Student: What surface does the binder cover on this target, a bacterial DUF2023 domain-containing protein?
Target sequence: MRQSANIFNCNDFQSADMQVLKHHVYEYKKGIRNMVLHTMNSSEKEKAVFFLKKREVVFWISDVSETKINVFFGNQECVEIVKSFHLKSLNELTPEQDFILGIMLGYSREQQYSRYLKKYKNFEKCKNEILSAC
Starting binder, a 74-residue minibinder: MTKEEKVKELREMARKMFDSGEDDYEELYKYAKKYGFDGPEMFFIAAEAFGNETNKVIIFLAKFLQFLEKEEEQ

A model of the two together, with the target as the first chain:
Amino acid sequence: MRQSANIFNCNDFQSADMQVLKHHVYEYKKGIRNMVLHTMNSSEKEKAVFFLKKREVVFWISDVSETKINVFFGNQECVEIVKSFHLKSLNELTPEQDFILGIMLGYSREQQYSRYLKKYKNFEKCKNEILSAC
Amino acid sequence: MTKEEKVKELREMARKMFDSGEDDYEELYKYAKKYGFDGPEMFFIAAEAFGNETNKVIIFLAKFLQFLEKEEEQ
């Protein structure tokens, strides 16, 4: 009966972080998004890796802190692009990297344009000229 | 040329580059600078060249970013 703690393995008691991860994978498989970013507790990294491999999902994990990880998963091209940024932290994103990441994550173009322009002080001018040229 | 005409020309250039598979981002950059656009404006022009074709936007901008980073190091 000891170590019947095997029923305490990840499958029987899922944390909120793992429940959210599983929902994101389900939504990704439906084809709604190109890539997902899920921040979760580092203590569950091995569970996340096992699940993503089992579902044959391309992923990359970046450490955020001693207790948090970022799990990027989705289309292979998107995952490879975010890996190419060589980031240790999302705080290190350049404005351009941040824009590309936001588009990959499915955020609105308008949100990403507005966010990008704030960093370059020409927000109103650039936004109006680009949008009107369509 | 109006600014709108310059933007349309650059977008067409970006689309032709993508369709042909040519990666001459230096030429796109050169014309954009000639027209007086700064880095953010060039990035936006490129992003809008493909409309809602999200995969093309992602791929083109990622490659364009790699080019821009090389220019910045010089």

Tutor: A mostly helical one. The binder's third and fourth helices lie against nonpolar Phe99, Ile100 and Ile103 and aromatic Tyr113 and Tyr116, and the loop between those helices meets the target's Arg109. Structures and binding changes alike are computed, not measured.

Student: What if the binder changes lysine 3 to glutamate, glycine 51 to glutamine, asparagine 52 to glutamate and leucine 65 to lysine?

Tutor: That variant is predicted to bind far worse, with no reliable placement on the target. Lys65 puts a charge where leucine rested against the target's Glu96, Gln97 and Ile100. That could be costly, but the substitutions can't be separated.

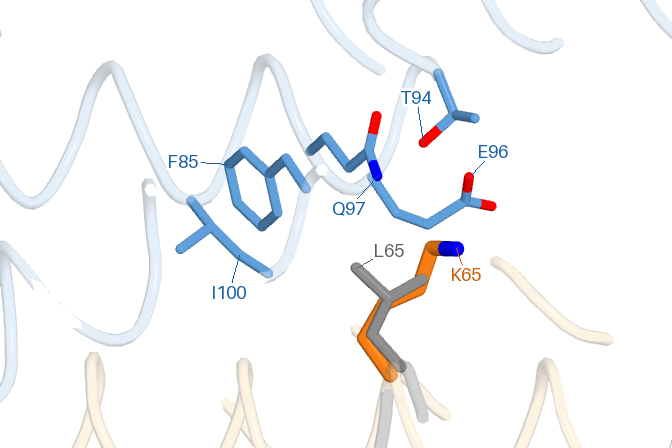
Leucine 65 to lysine near Glu96, Gln97 and Ile100, with the old side chain gray, the new one orange and target residues blue. Only one of the repeated predictions is pictured each time, with dashes for its possible hydrogen bonds; the text counts only contacts that most of the models share.

Student: And phenylalanine 44 to asparagine, in the third helix?

Tutor: The predicted effect is negative. The ring lay against the target's Tyr113, Tyr116 and Leu117, whereas asparagine only grazes Tyr113, and the binder shifts. New hydrogen bonds elsewhere apparently can't replace that nonpolar contact.

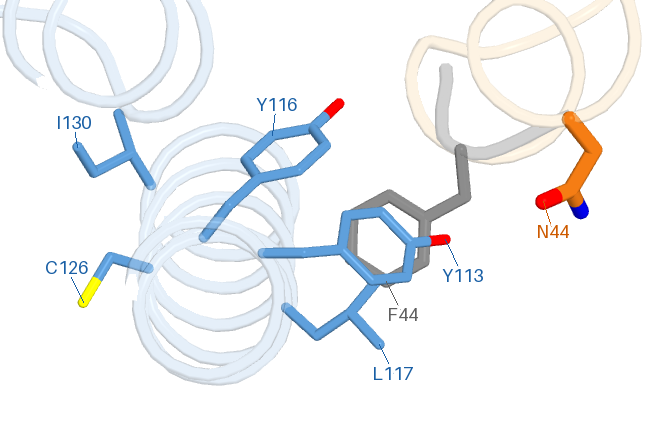
Phenylalanine 44 to asparagine, with Tyr113, Tyr116 and Leu117.

Student: How about lysine 3 to valine, glutamate 4 to proline, phenylalanine 44 to tryptophan and alanine 62 to serine?

Tutor: Expect a much weaker binder, with no dependable modelled complex. Tryptophan might crowd the target's tyrosines, proline might disturb the first helix, and serine brings a hydroxyl toward the target's Ile81. Any could contribute.

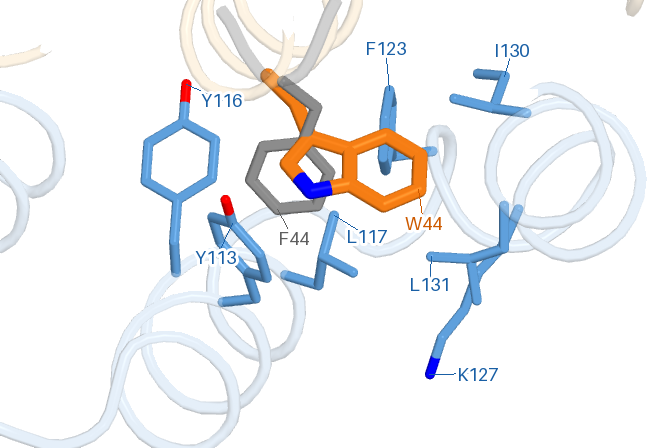
Phenylalanine 44 to tryptophan, with Tyr113, Tyr116 and Leu117.

Student: What does leucine 61 to phenylalanine do in the fourth helix?

Tutor: It is predicted to bind much worse, and its position on the target becomes uncertain. Leu61 nestles against the target's Phe99 and Ile100, where a broad, rigid ring probably doesn't fit.

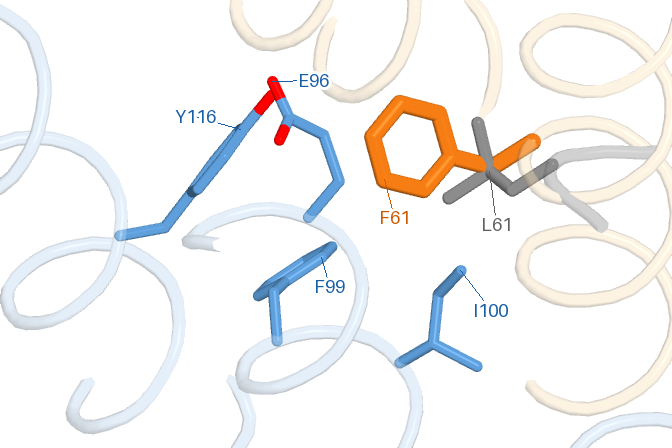
Leucine 61 to phenylalanine, with Phe99 and Ile100.

Student: And next door, alanine 62 to valine?

Tutor: This is expected to be a weaker binder. Alanine contacts the target's Ile81, and valine reaches Ile100 too, so added contact isn't automatically helpful. Branching may be awkward here, and valine favors helices less than alanine does.

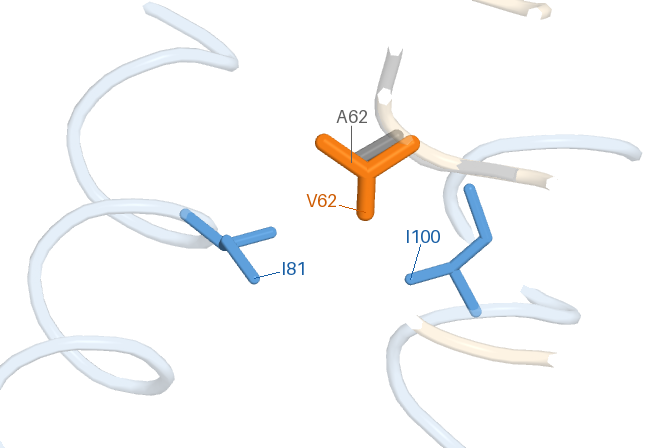
Alanine 62 to valine, with Ile81 and Ile100.

Student: Suppose we combine proline 40 to glycine, phenylalanine 44 to tyrosine, leucine 61 to alanine and alanine 62 to glycine?

Tutor: The combination is predicted to bind worse. Tyr44 keeps the ring's partners, and Gly40 trades contact with the target's Tyr120 for a backbone hydrogen bond to Tyr116. Ala61 and Gly62 only brush the target, so thinner packing along the fourth helix is a plausible cause, though not an isolated one.

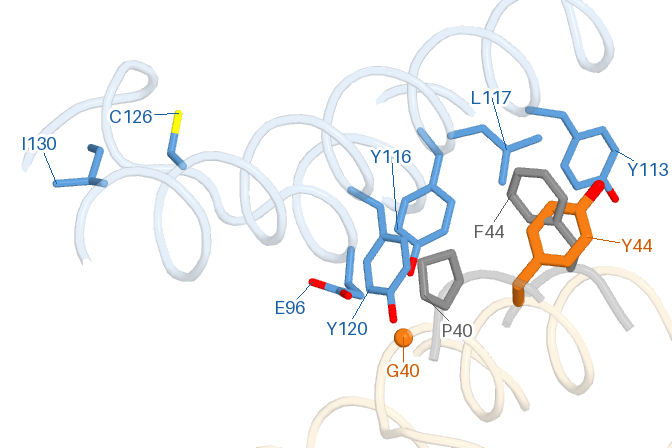
Phenylalanine 44 to tyrosine and proline 40 to glycine, with Tyr113, Tyr116, Leu117 and Tyr120.

Student: What about glutamate 48 to aspartate, glycine 51 to valine, threonine 54 to serine and isoleucine 58 to leucine?

Tutor: The predicted effect is strongly negative, leaving no trustworthy pose. Most of these look conservative, yet Glu48 hydrogen-bonded to the target's Tyr113, and Ile58 fitted against Ile103 and Met104. Valine also restricts the loop where glycine bonded to Arg109. The blame can't be assigned.

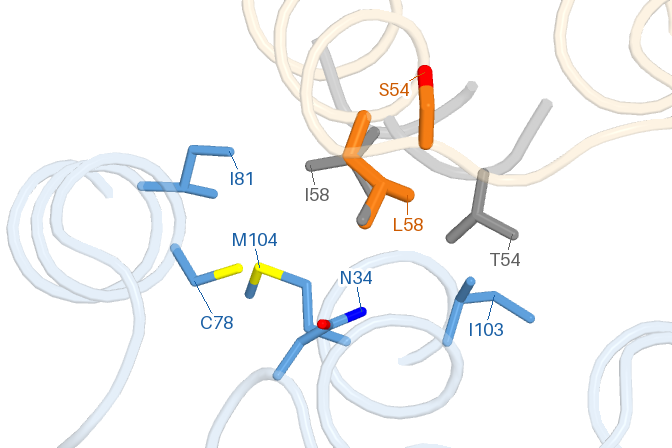
Isoleucine 58 to leucine and threonine 54 to serine, with Asn34, Ile103 and Met104.

Student: And glycine 51 to phenylalanine by itself?

Tutor: It is expected to be a far weaker binder. The backbone hydrogen bond to the target's Arg109 survives, and the ring adds contact with Arg109 and Tyr113, so contacts don't explain the result. Perhaps the loop needs a backbone shape that only glycine adopts easily.

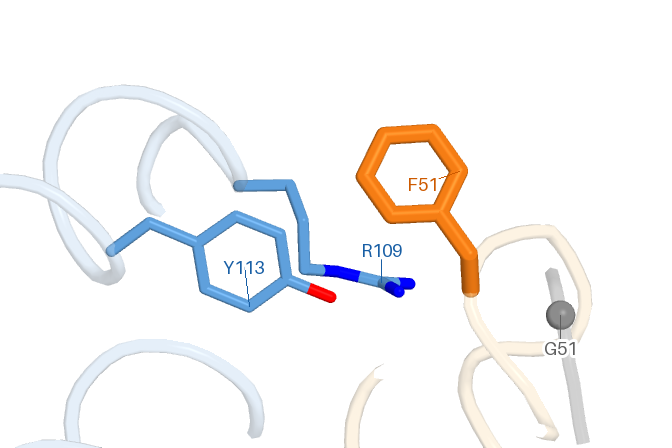
Glycine 51 to phenylalanine, with Arg109 and Tyr113.

Student: Does glutamate 69 to methionine matter?

Tutor: Predicted binding is essentially unchanged. Either side chain merely skims the target's Gln97, suggesting that this end of the fourth helix contributes little. The starting sequence remains the best design so far.

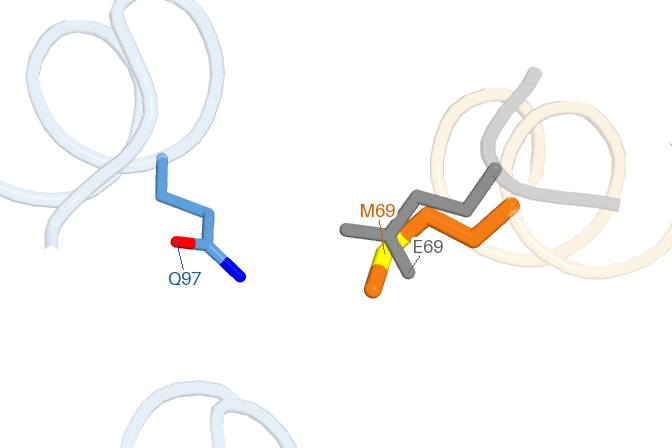
Glutamate 69 to methionine, with Gln97.

Student: What happens with glutamate 41 to glutamine, in the third helix?

Tutor: The variant is predicted to bind far worse and has no convincing pose. Glu41 only grazed the target's Ile130, which doesn't account for so large a change. Its charge may matter in a way the contacts don't reveal.

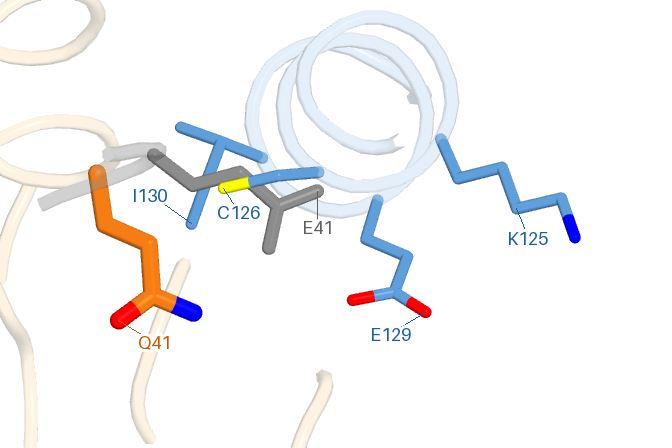
Glutamate 41 to glutamine, with Lys125, Cys126, Glu129 and Ile130.

Student: Then aspartate 38 to arginine, glutamate 41 to proline, glutamate 48 to aspartate and glycine 51 to alanine?

Tutor: The predicted effect is large and negative. Arg38 gains contact with the target's Glu129, Pro41 loses touch with the target, and positions 48 and 51 keep their hydrogen bonds. Replacing Glu41 or Gly51 was unfavorable alone, so both are suspects.

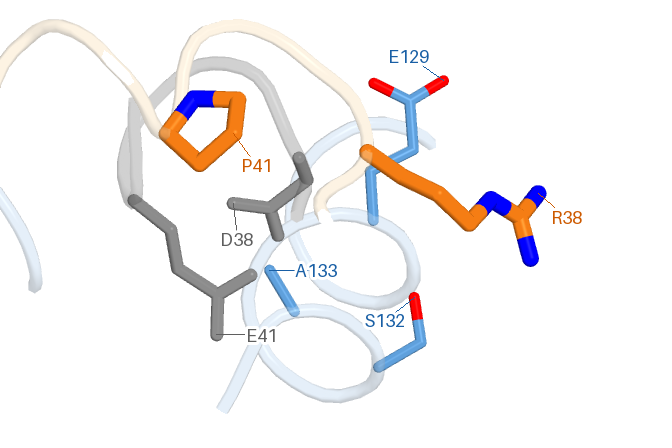
Aspartate 38 to arginine and glutamate 41 to proline, with the old binder laid onto the new pose near Glu129, Ser132 and Ala133.

Student: How does leucine 65 to isoleucine fare?

Tutor: It is expected to be a much weaker binder, with no reliable placement. Isoleucine is just as large and nonpolar but branches nearer the backbone. The patch formed by the target's Glu96, Gln97 and Ile100 therefore seems sensitive to shape.

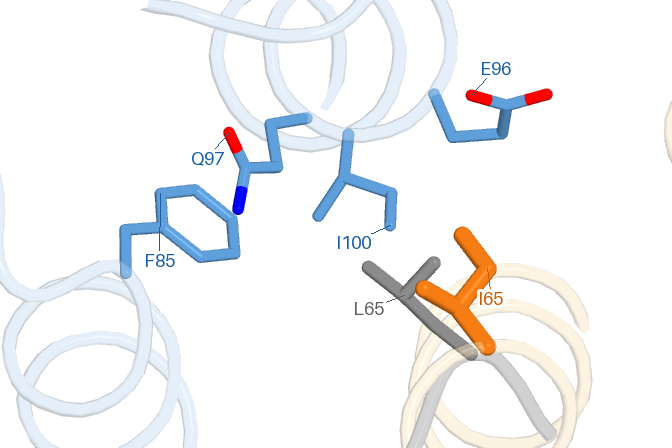
Leucine 65 to isoleucine, with Glu96, Gln97 and Ile100.

Student: And asparagine 55 to tyrosine, early in the fourth helix?

Tutor: The predicted effect is neutral. Asparagine brushed the target's Asn34, and tyrosine brushes Cys78 as well, apparently finding room without settling snugly. Elsewhere, the binder's Phe44 loses contact with Tyr116, and its Leu65 with Ile100. The substitution isn't kept.

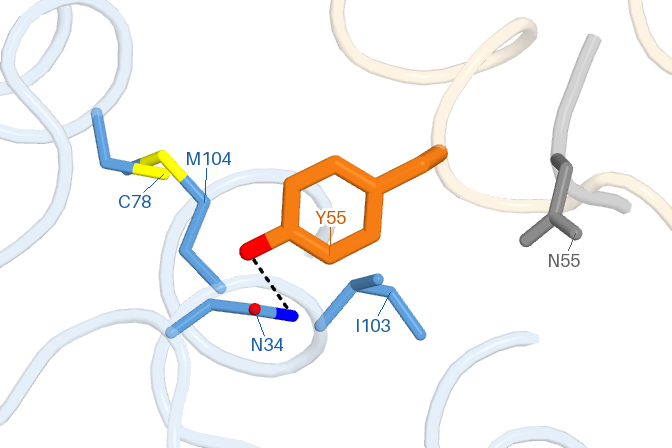
Asparagine 55 to tyrosine, with the old binder laid onto the new pose near Asn34 and Cys78.

Student: What about valine 57 to methionine, in the same helix?

Tutor: That is predicted to bind better and becomes the best design so far. Valine hardly reached the target's Arg109, while methionine lies against both Arg109 and Ile103. Its long, flexible side chain probably fills spare room, outweighing the same losses at Phe44 and Leu65 that the previous variant showed.

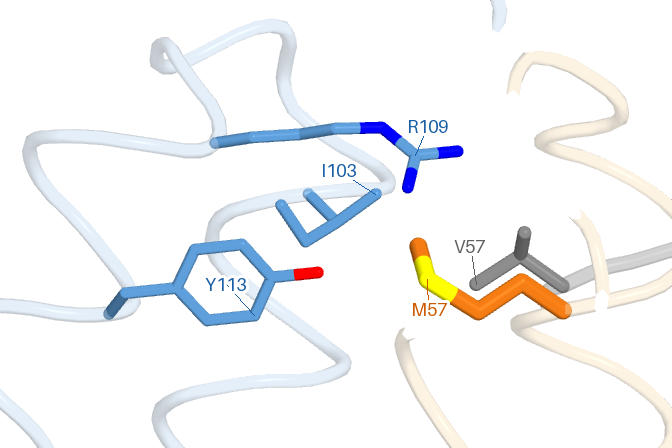
Valine 57 to methionine, with Ile103, Arg109 and Tyr113.

Student: With Met57 in place, what does glutamate 48 to glutamine do?

Tutor: The predicted effect is positive, so it is carried forward. Gln48 still rests on the target's Tyr113, though the hydrogen bond and a contact with Leu131 go. Meanwhile the binder's Phe44 picks up Tyr116 and Leu117, and Pro40 forms a backbone hydrogen bond to Tyr116. A neutral side chain may let the third helix seat more closely.

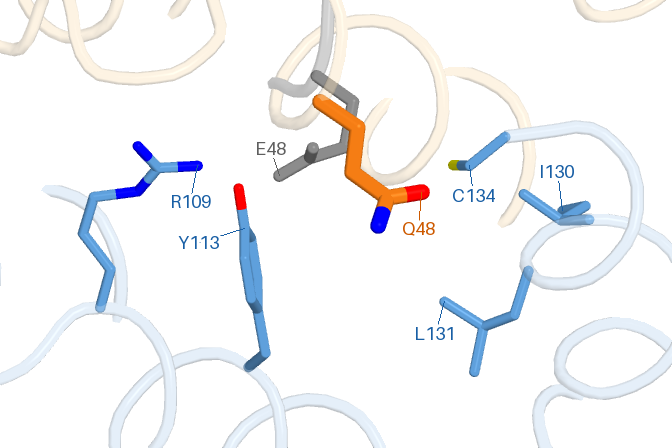
Glutamate 48 to glutamine, with Tyr113 and Leu131.

Student: And adding lysine 30 to glutamine, asparagine 52 to aspartate, asparagine 55 to methionine and glutamine 66 to lysine?

Tutor: This is expected to be a stronger binder, and it becomes the best design so far. Met55 lies against the target's Asn34 and Cys78, making firmer contact than asparagine or tyrosine did. Position 52 still hydrogen-bonds to Arg109, now through the backbone, and aspartate's charge could complement the arginine. Gln30 and Lys66 make no lasting target contact. The credit belongs to the group.

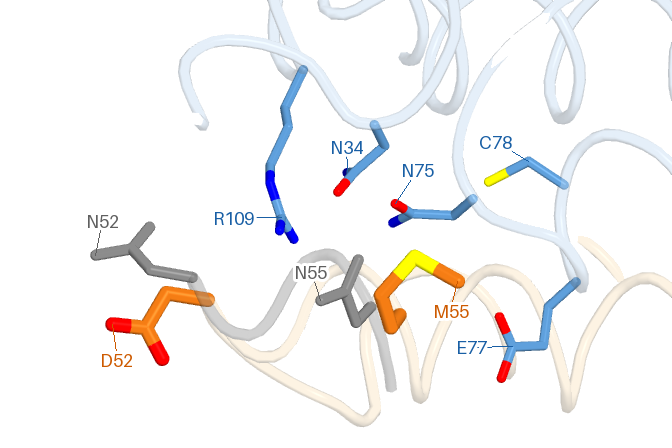
Asparagine 55 to methionine and asparagine 52 to aspartate, with Asn34, Cys78 and Arg109.

Student: What about lysine 8 to glutamate, in the first helix?

Tutor: It is predicted to bind about as well and isn't kept. Lysine only skimmed the target's Ala133, and glutamate makes no consistent contact, so the charge here seems unimportant.

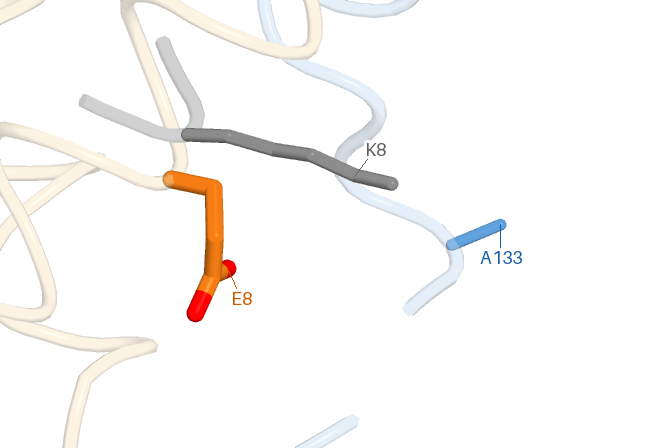
Lysine 8 to glutamate, with Ala133.

Student: Which design comes out best overall?

Tutor: The one with Gln30, Gln48, Asp52, Met55, Met57 and Lys66. It is predicted to bind far better than the start, and its interface is modelled with confidence.
Final sequence: MTKEEKVKELREMARKMFDSGEDDYEELYQYAKKYGFDGPEMFFIAAQAFGDETMKMIIFLAKFLKFLEKEEEQ

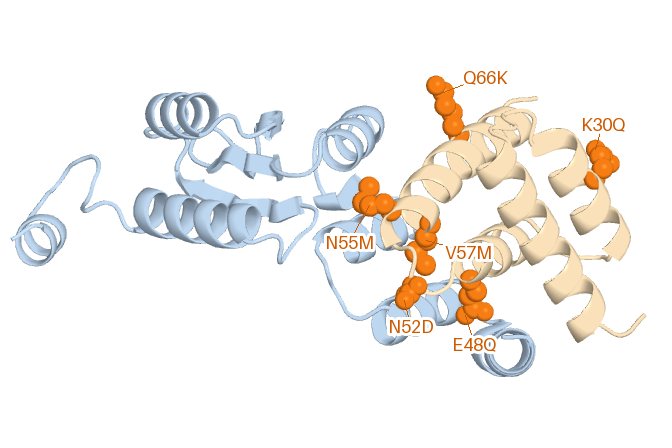
The final complex, with the target pale blue, the binder pale orange and side chains that differ from the start as orange spheres.

Student: So what does this target want from a binder?

Tutor: The predictions favor a closely fitted nonpolar core. The binder's Phe43 and Leu61 cover the target's Phe99 and Ile100, and Ile58 meets Ile103 and Met104. Position 44 suits an aromatic ring against Tyr113, Tyr116 and Leu117, position 62 a small alanine against Ile81, and position 65 a leucine against Glu96 and Gln97.

Around that core, they favor flexible methionine at binder position 57 and neutral glutamine at 48. Met55 and Asp52 are supported only as part of a group. Keep Gly51 in the loop that bonds to the target's Arg109, and keep Glu41, though its role is unclear.

Avoid a small polar residue at 44, a ring at 51 or 61, and branching near the backbone at 62 or 65. In these predictions, extra contact seems to help only where the side chain's shape suits the space.